# Changing a minibinder against a Bacillus YopX domain protein

The target is a YopX protein domain-containing protein from Bacillus.

Target sequence: MREIKFRAWVLQDEVDGEYIAAEYMEDDVESFHDPLYEHKQGNIVLMQFIEQKDSDGNEIYEGDVVTWYNPMIETGERMTGVVVYDTKQATYKKCPINLYKANAGDGGYTGFEFRWYDNVKVLGNIYENPELLQNQTK

Starting binder sequence: GRIRPLLVEVKTRGKSYEIPVLATRDKSRRLIWTVFLSKRRLSAEEREAIIRLFSRVAARRKNVEFRPVIVN

Predicted starting complex, target first:
Amino acid sequence: MREIKFRAWVLQDEVDGEYIAAEYMEDDVESFHDPLYEHKQGNIVLMQFIEQKDSDGNEIYEGDVVTWYNPMIETGERMTGVVVYDTKQATYKKCPINLYKANAGDGGYTGFEFRWYDNVKVLGNIYENPELLQNQTK
Amino acid sequence: GRIRPLLVEVKTRGKSYEIPVLATRDKSRRLIWTVFLSKRRLSAEEREAIIRLFSRVAARRKNVEFRPVIVN
């Protein structure tokens, strides 16, 4: 059974042309009367649940920053990336941080499909934890 | 971070304000906005308008509580 749900990054709360411009995560999108309208207006950014959980049982959403095992490296090295929807291949991917920063916003991503052996762990997300995008050069 | 000290832009009645806000979550994950309204920088009418806007926003959202605090 398919579970369709979202979270929203709120950029502003607007009522009749008046607004409060502050950023926060809303985990219950149904608290909005019309989340698609709010998204279209640029008041929120919708992030879809990808219908998968990480190894600790945490639900995985678009925009999450995750680690996983790279199966192409025998040493068991872990990768870190952003969960994205690739519109060119119509699938969710784990996009390595450096590639995400190079391609953010164009709809197509070089990255890794989700596989059962990934041992995924959610570290945070790009909106609440922007510092996770900065650690690649250390 | 889900807990943020903020200087929030508020636009109401044709004027823009920068309002100090402390955004926290309680154990039930409800967002609590503590909003600091200066008596020295804001008239009573301005404070009322800002409180009204926050109240209207909170009324449209299930998981948000607004707590105004009047300061000097």
């Amino acid at each position: 059974m398919r579970e369709i749900k979202f979270r929203a990054w709120v950029l502003q709360d607007e009522v009749d042309g008046e607004y409060i411009a502050a950023e926060y995560m809303e985990d219950d999108v149904e608290s909005f009367h019309d989340p698609l309208y709010e998204h279209k207006q640029g008041n929120i950014v919708l992030m879809q649940f990808i219908e998968q959980k990480d190894s600790d049982g945490n639900e995985i959403y678009e925009g999450d920053v995750v680690t996983w095992y790279n199966p192409m490296i025998e040493t068991g090295e872990r990768m870190t990336g952003v969960v994205v929807y690739d519109t060119k291949q119509a699938t969710y991917k784990k996009c390595p941080i450096n590639l995400y920063k190079a391609n953010a916003g164009d709809g197509g991503y070089t990255g890794f499909e989700f596989r059962w052996y990934d041992n995924v762990k959610v570290l945070g997300n790009i909106y609440e934890n922007p510092e996770l995008l900065q650690n690649q050069t250390k | 971070g889900r807990i943020r000290p903020l200087l929030v832009e508020v636009k109401t009645r044709g004027k823009s304000y920068e309002i100090p806000v402390l955004a926290t979550r309680d154990k039930s994950r409800r967002l609590i906005w503590t909003v600091f309204l200066s008596k020295r920088r804001l008239s009573a009418e301005e404070r009322e308008a800002i409180i009204r806007l926050f109240s209207r926003v909170a009324a449209r959202r299930k998981n948000v509580e607004f707590r105004p605090v009047i300061v000097n």

All structures and outcomes here come from computer predictions assessed at the binding interface, not from measurements.

## R56W

Binder Arg56, on the helix, rests against target Val15 and forms salt bridges with Asp16 and Glu18. Does the R56W variant outperform the starting sequence at binding?

Prediction: No, it underperforms. Trp56 hydrogen-bonds to target Asp13 and touches Ile20, but the salt bridges vanish, as do hydrogen bonds elsewhere. A positive charge probably suits this acidic patch better than a bulky ring.

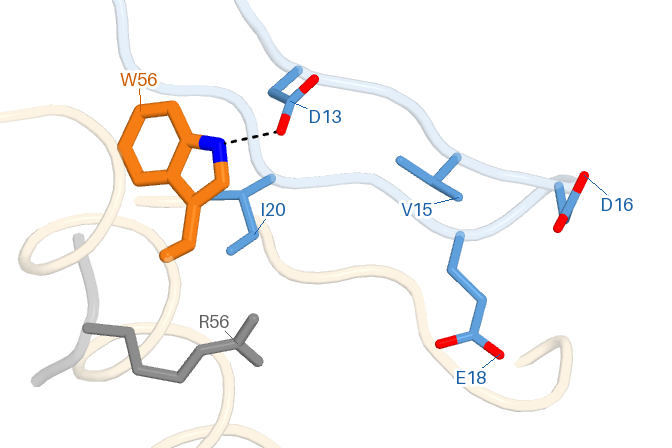
R56W, with the old side chain gray, the new one orange, and target Asp13, Val15, Asp16, Glu18 and Ile20 blue. These views use one predicted model apiece and draw its polar contacts as dashes; some don't hold up in repeat predictions, and the text doesn't count them.

## R56P

Proline now replaces the same salt-bridging arginine. Is binding to the target enhanced by R56P?

Prediction: No, it is greatly diminished, and the binder cannot be placed reliably. Proline removes the charge and lacks the backbone NH that a helix needs, so it may also distort the fold.

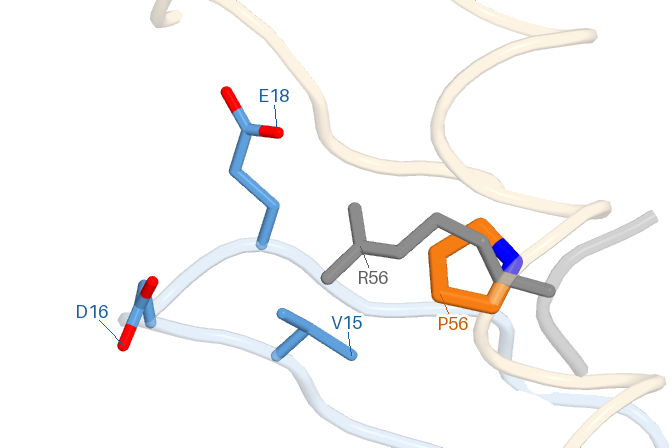
R56P near target Val15, Asp16 and Glu18.

## T12I and R25Y

Thr12, on the binder's first strand, hydrogen-bonds to target Glu18, while Arg25, on its second, grazes target Met25. Which way does affinity move with T12I and R25Y?

Prediction: Downward. Ile12 still touches target Glu18 but has no hydroxyl to bond with it, and Tyr25 only skims the surface. The lost hydrogen bond is a plausible cause, though neither change is isolated.

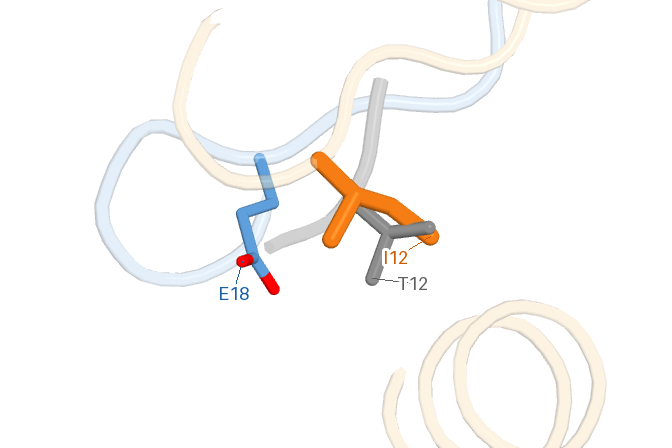
T12I beside target Glu18.

## E9L and T12L

Binder Glu9 touches and hydrogen-bonds to target Tyr19, as binder Thr12 does with target Glu18. Does a variant with leucine at both positions outperform the parent sequence?

Prediction: No, it underperforms. Leu9 keeps a backbone bond to target Ala21 and Leu12 touches target Glu18, but both side-chain hydrogen bonds are gone. This stretch of strand may prefer polar groups.

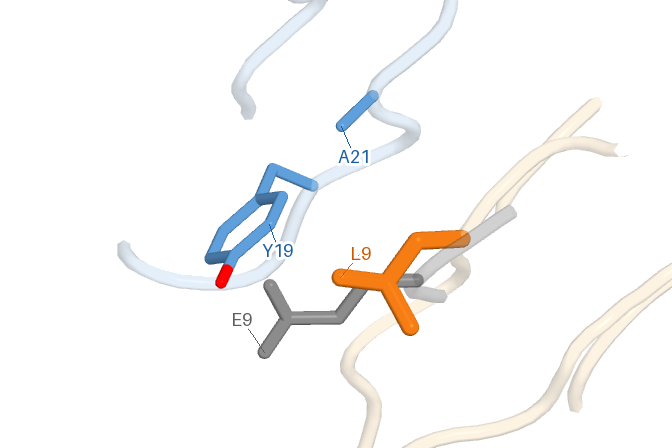
E9L beside target Tyr19 and Ala21.

## E9N and V57I

Binder Glu9 bonds to target Tyr19, and the helix's Val57 lies against target Asp13 and Ile20. Is binding enhanced by E9N with V57I?

Prediction: No, it is essentially unaltered, and neither change is kept. Asn9 retains only the backbone bond to target Ala21, while Ile57 preserves valine's contacts. The bond to Tyr19 seems dispensable, unless the changes offset each other.

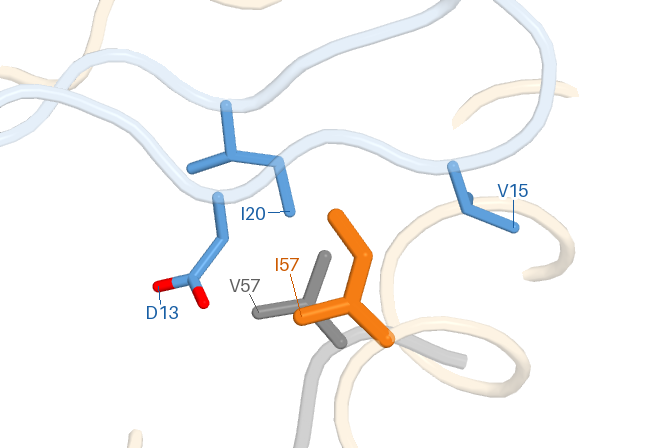
V57I among target Asp13, Val15 and Ile20.

## W33F and A44K

Trp33, on the binder's third strand, covers target Ile20, Ala22 and Tyr24. Binder Ala44 has no lasting target contact. Which way does affinity move with W33F and A44K?

Prediction: Upward, and both changes join the parent sequence. Phe33 keeps target Ala22 and Tyr24, binder Val8 gains contact with target Ala21, and Lys44 stays off the interface. The smaller ring may fit more comfortably, or the added charge may suit the acidic target, but their shares cannot be separated.

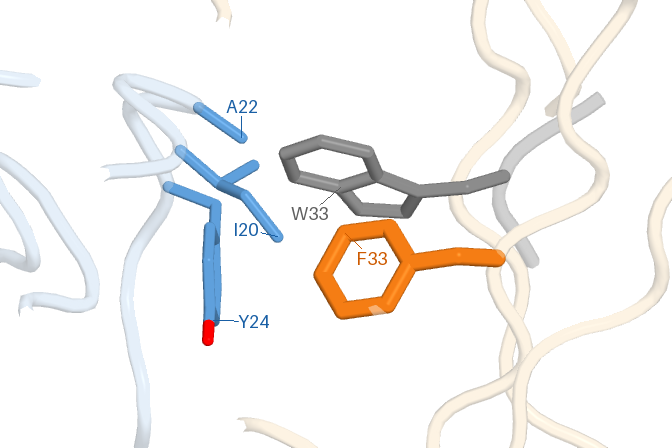
W33F beside target Ile20, Ala22 and Tyr24.

## R61S and K62Y

In the loop after the helix, binder Arg61 forms salt bridges with target Asp13 and Glu26, hydrogen-bonds to Tyr24 and Ser31, and touches Phe32. Binder Lys62 leans on target Ser31. Does the R61S and K62Y variant outperform the parent sequence?

Prediction: No, it underperforms by a wide margin, with no dependable bound arrangement. Serine is probably unable to replace arginine's reach and charge, although Tyr62 could contribute.

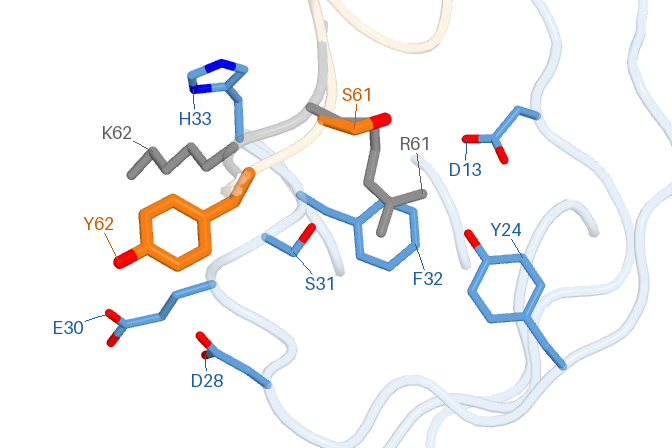
R61S and K62Y laid onto the parent's pose, near target Asp13, Tyr24, Ser31 and Phe32.

## R25S and L53M

Binder Arg25 hydrogen-bonds to the backbone of target Met25, and the helix's Leu53 sits on target Glu18, Tyr19 and Ile20. Is binding enhanced by R25S with L53M?

Prediction: No, it is diminished. Ser25 loses touch with the target. Met53 keeps leucine's partners, but binder Arg56 loses its salt bridge to target Asp16. Either the missing bond or a poorer fit of flexible methionine could be responsible.

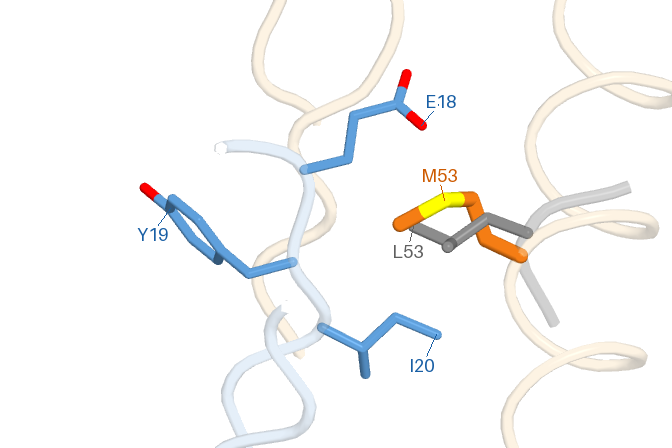
L53M against target Glu18, Tyr19 and Ile20.

## L53S and K62R

Binder Leu53 spans target Glu18 through Ile20, and binder Lys62 touches target Ser31. Which way does affinity move with L53S and K62R?

Prediction: Sharply downward. Arg62 gains hydrogen bonds to target His33 and the Glu30 backbone, but Ser53 reaches only target Ile20, and nearby polar contacts with Asp16 and Glu18 are lost. Added bonds in the loop apparently cannot make up for lost hydrophobic packing.

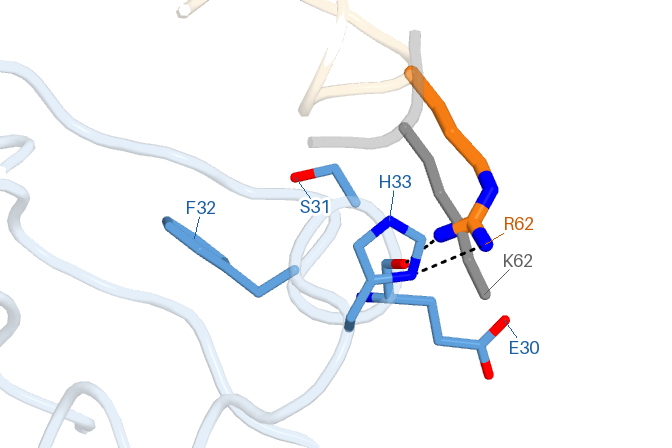
K62R near target Glu30, Ser31, Phe32 and His33.

## A59R

Ala59, on the binder's helix, makes no persistent contact with the target. Does the A59R variant outperform the parent sequence?

Prediction: No, they perform alike, and alanine stays. Arg59 finds no partner either, suggesting that extra positive charge is not automatically useful against an acidic target.

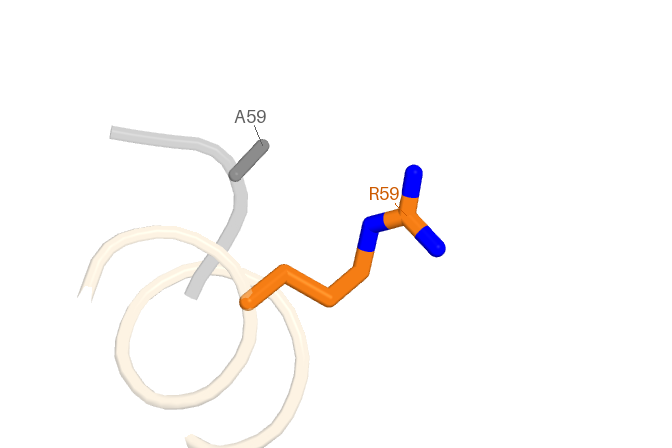
A59R, with no target residue close enough to draw.

## R25L

Leucine replaces binder Arg25, which bonds to the backbone of target Met25. Is binding enhanced by R25L?

Prediction: No, it is essentially unaltered, and arginine stays. Leu25 makes no stable contact, so that bond seems to matter little. This points toward L53M as the cause of the loss it shares with R25S, though serine and leucine need not behave alike.

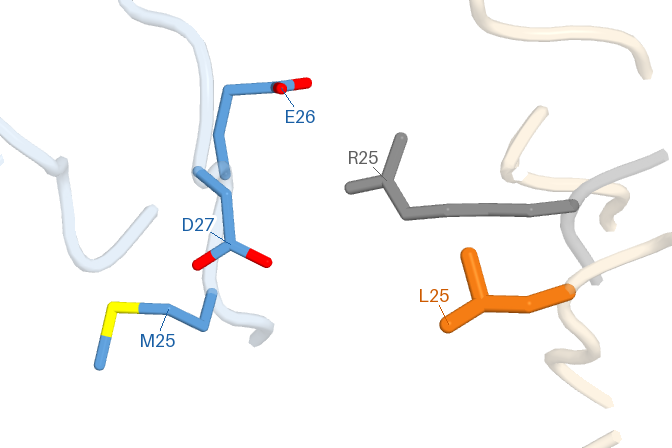
R25L near target Met25, Glu26 and Asp27.

## R61L

Binder Arg61 links target Asp13, Tyr24, Glu26, Ser31 and Phe32. Which way does affinity move with R61L alone?

Prediction: Steeply downward, and no trustworthy complex emerges. Leucine's side chain can form neither salt bridges nor hydrogen bonds. This variant isolates position 61, and suggests that its polar network anchors the binder.

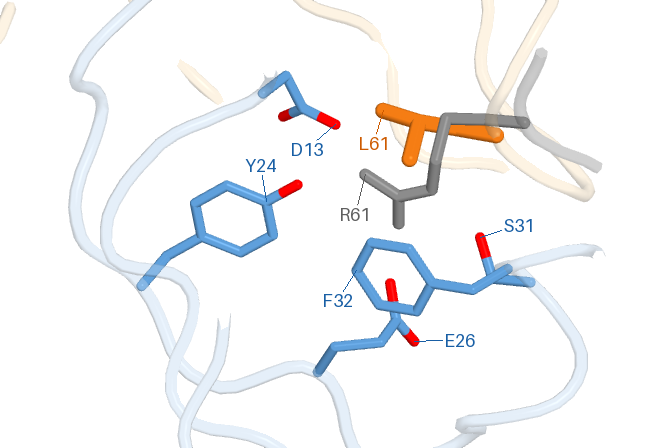
R61L laid onto the parent's pose, among target Asp13, Tyr24, Glu26, Ser31 and Phe32.

## F54R and K62T

Phe54, on the binder's helix, presses against target Ile20, and binder Lys62 meets target Ser31. Does the F54R and K62T variant outperform the parent sequence?

Prediction: No, it underperforms severely, leaving the binder's position uncertain. A charge in place of phenylalanine probably disrupts the hydrophobic packing around target Ile20, but an effect of Thr62 cannot be excluded.

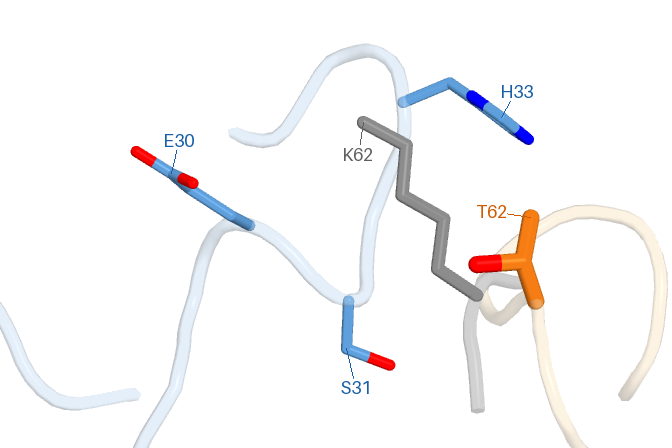
K62T laid onto the parent's pose, near target Glu30, Ser31 and His33.

## V10I and V57W

Binder Val10 only brushes target Tyr19, while binder Val57 contacts target Asp13 and Ile20. Is binding enhanced by V10I with V57W?

Prediction: No, it is diminished. Ile10 reaches target Ile20, and Trp57 bonds to target Asp13 while spreading over Val15, Ile20, Ala22 and Tyr24. However, binder Leu53 loses target Glu18 and Tyr19, and binder Glu9 loses its bond to Tyr19. The added bulk may displace neighbors that already fit well.

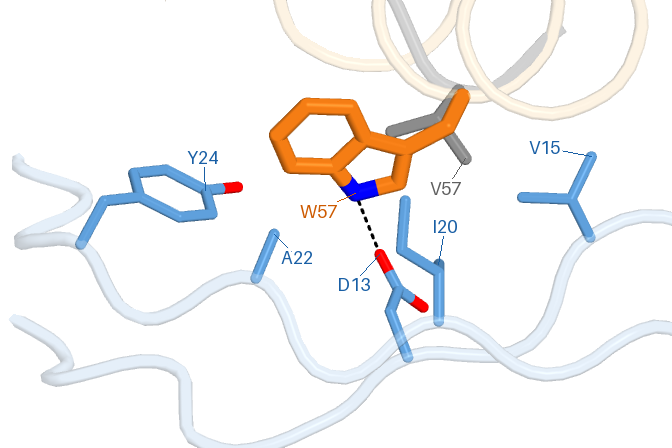
V57W, with the old binder laid onto the new pose, among target Asp13, Val15, Ile20, Ala22 and Tyr24.

## F54M and R61H

Binder Phe54 touches target Ile20, and binder Arg61 bridges target Asp13 and Glu26. Which way does affinity move with F54M and R61H?

Prediction: Far downward, with no reliable placement on the target. Histidine is shorter than arginine and mostly uncharged, so it probably cannot sustain the salt bridges. That fits the other variants at position 61, although Met54 may add to the loss.

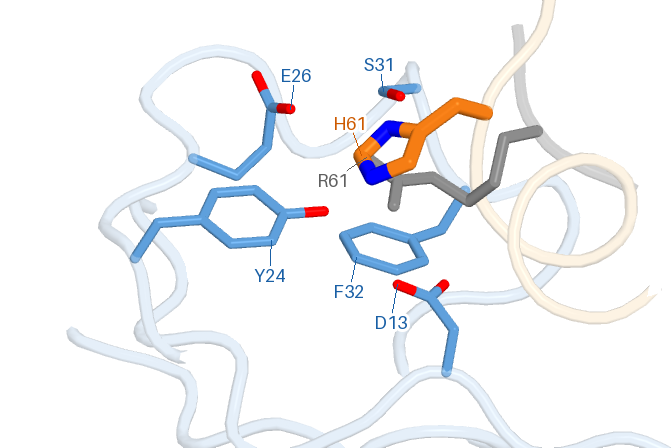
R61H laid onto the parent's pose, among target Asp13, Tyr24, Glu26, Ser31 and Phe32.

## R56W and V57I

Binder Arg56 pairs with target Asp16 and Glu18, and its neighbor Val57 rests on target Asp13 and Ile20. Does the R56W and V57I variant outperform the parent sequence?

Prediction: No, it underperforms heavily, and the bound geometry is unresolved. Since R56W alone is unfavorable and V57I appears in a neutral variant, the lost salt bridges are the likelier cause. Crowding between the enlarged neighbors might deepen the loss.

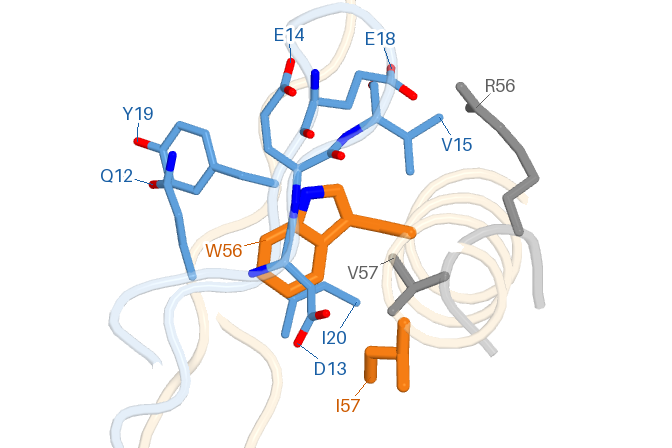
R56W and V57I laid onto the parent's pose, near target Asp13, Val15, Glu18 and Ile20.

## A23L

Ala23, on the binder's second strand, has no consistent contact with the target. Is binding enhanced by A23L?

Prediction: Yes, it is enhanced, and the change joins the parent sequence. Leu23 reaches target Tyr24, binder Arg4 regains a hydrogen bond to the backbone of target Glu23, and binder Arg61 settles against target Ser31. The longer hydrophobic side chain probably fills unused space beside the tyrosine ring.

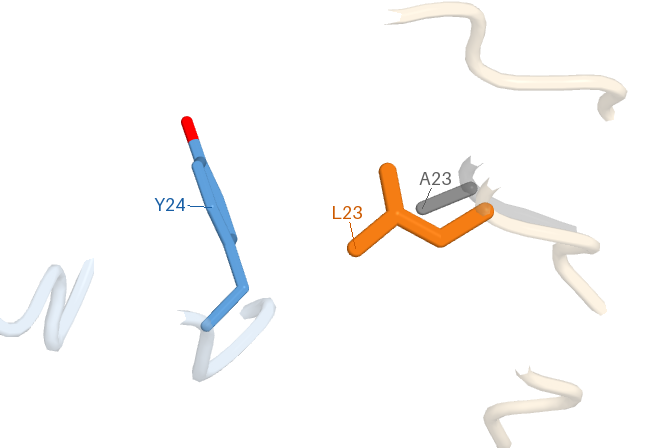
A23L beside target Tyr24.

## R60A

Arg60, at the end of the binder's helix, lies against target Val15. Which way does affinity move with R60A?

Prediction: Nowhere; it stays about level, and the change is not kept. Ala60 only skirts target Ser31 and His33, and binder Arg4 loses its bond to target Glu23. Neither that bond nor the Val15 contact appears essential.

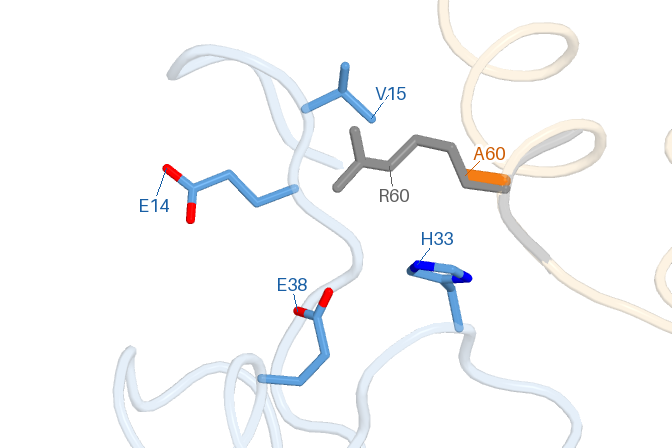
R60A near target Glu14, Val15, His33 and Glu38.

## R4F and R25F

Binder Arg4 bonds to the backbone of target Glu23 and touches Tyr24. Binder Arg25 bonds to the backbone of target Met25 and now forms a salt bridge with Glu26. Does a variant with phenylalanine at both positions outperform the parent sequence?

Prediction: No, it underperforms greatly. Neither ring holds a contact, the binder shifts, and its Val8 leaves target Ile20 and Ala21. Because R25L is tolerated in an earlier parent, losing Arg4 or both charges together may be the cause, though this variant cannot settle that.

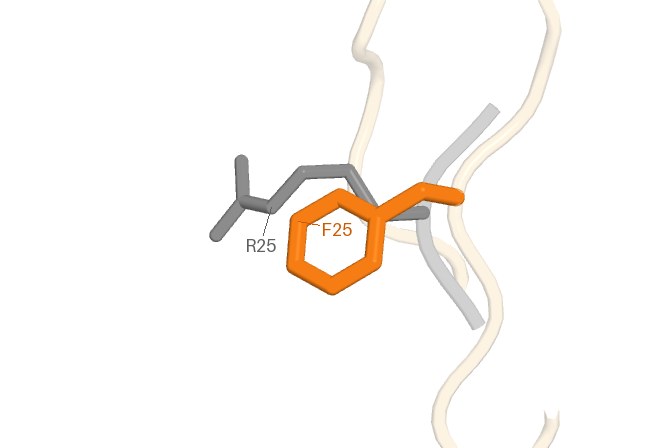
R25F, with the old binder laid onto the new pose and no target residue close enough to draw.

## A23L, W33F and A44K together

The best design carries these three changes. It is predicted to bind far better than the start, with a confidently modelled interface.

Final binder sequence: GRIRPLLVEVKTRGKSYEIPVLLTRDKSRRLIFTVFLSKRRLSKEEREAIIRLFSRVAARRKNVEFRPVIVN

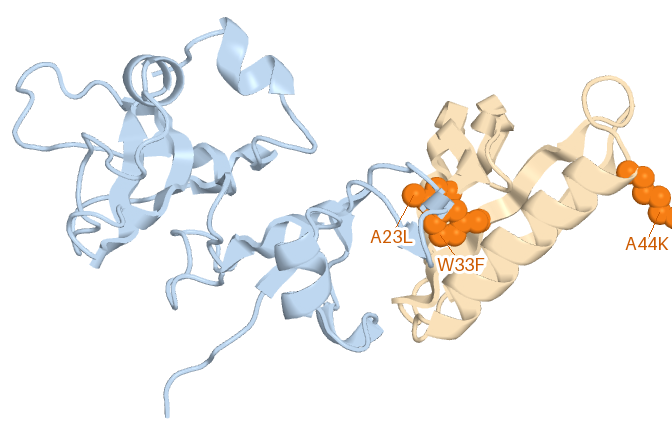
The final complex, with the target pale blue, the binder pale orange, and side chains that differ from the start as orange spheres.

## What this target wants from a binder

The predictions favor a binder that pairs its first strand with the target's backbone, through binder Glu9 and Lys11 against target Ala21 and Tyr19, and places arginines where they reach acidic side chains. The clearest cases are binder Arg61, between target Asp13 and Glu26, and binder Arg56, beside target Asp16 and Glu18. Paired changes also suggest keeping a hydrogen-bond donor at binder position 12 and arginine at position 4.

They also favor well-fitted hydrophobic side chains. Binder Leu53, Phe54 and Val57 surround target Ile20, while binder Leu23, Leu31 and Phe33 meet target Tyr24. Of the retained changes, only A23L shows a predicted gain on its own.

Binder positions 25, 59 and 60 tolerate the single changes tried. The predictions disfavor replacing Arg56 or Arg61, including with a helix-breaking proline at 56. Less certainly, they disfavor polar or charged residues at 53 and 54, added bulk at 10 and 57 together, and phenylalanines in place of both Arg4 and Arg25.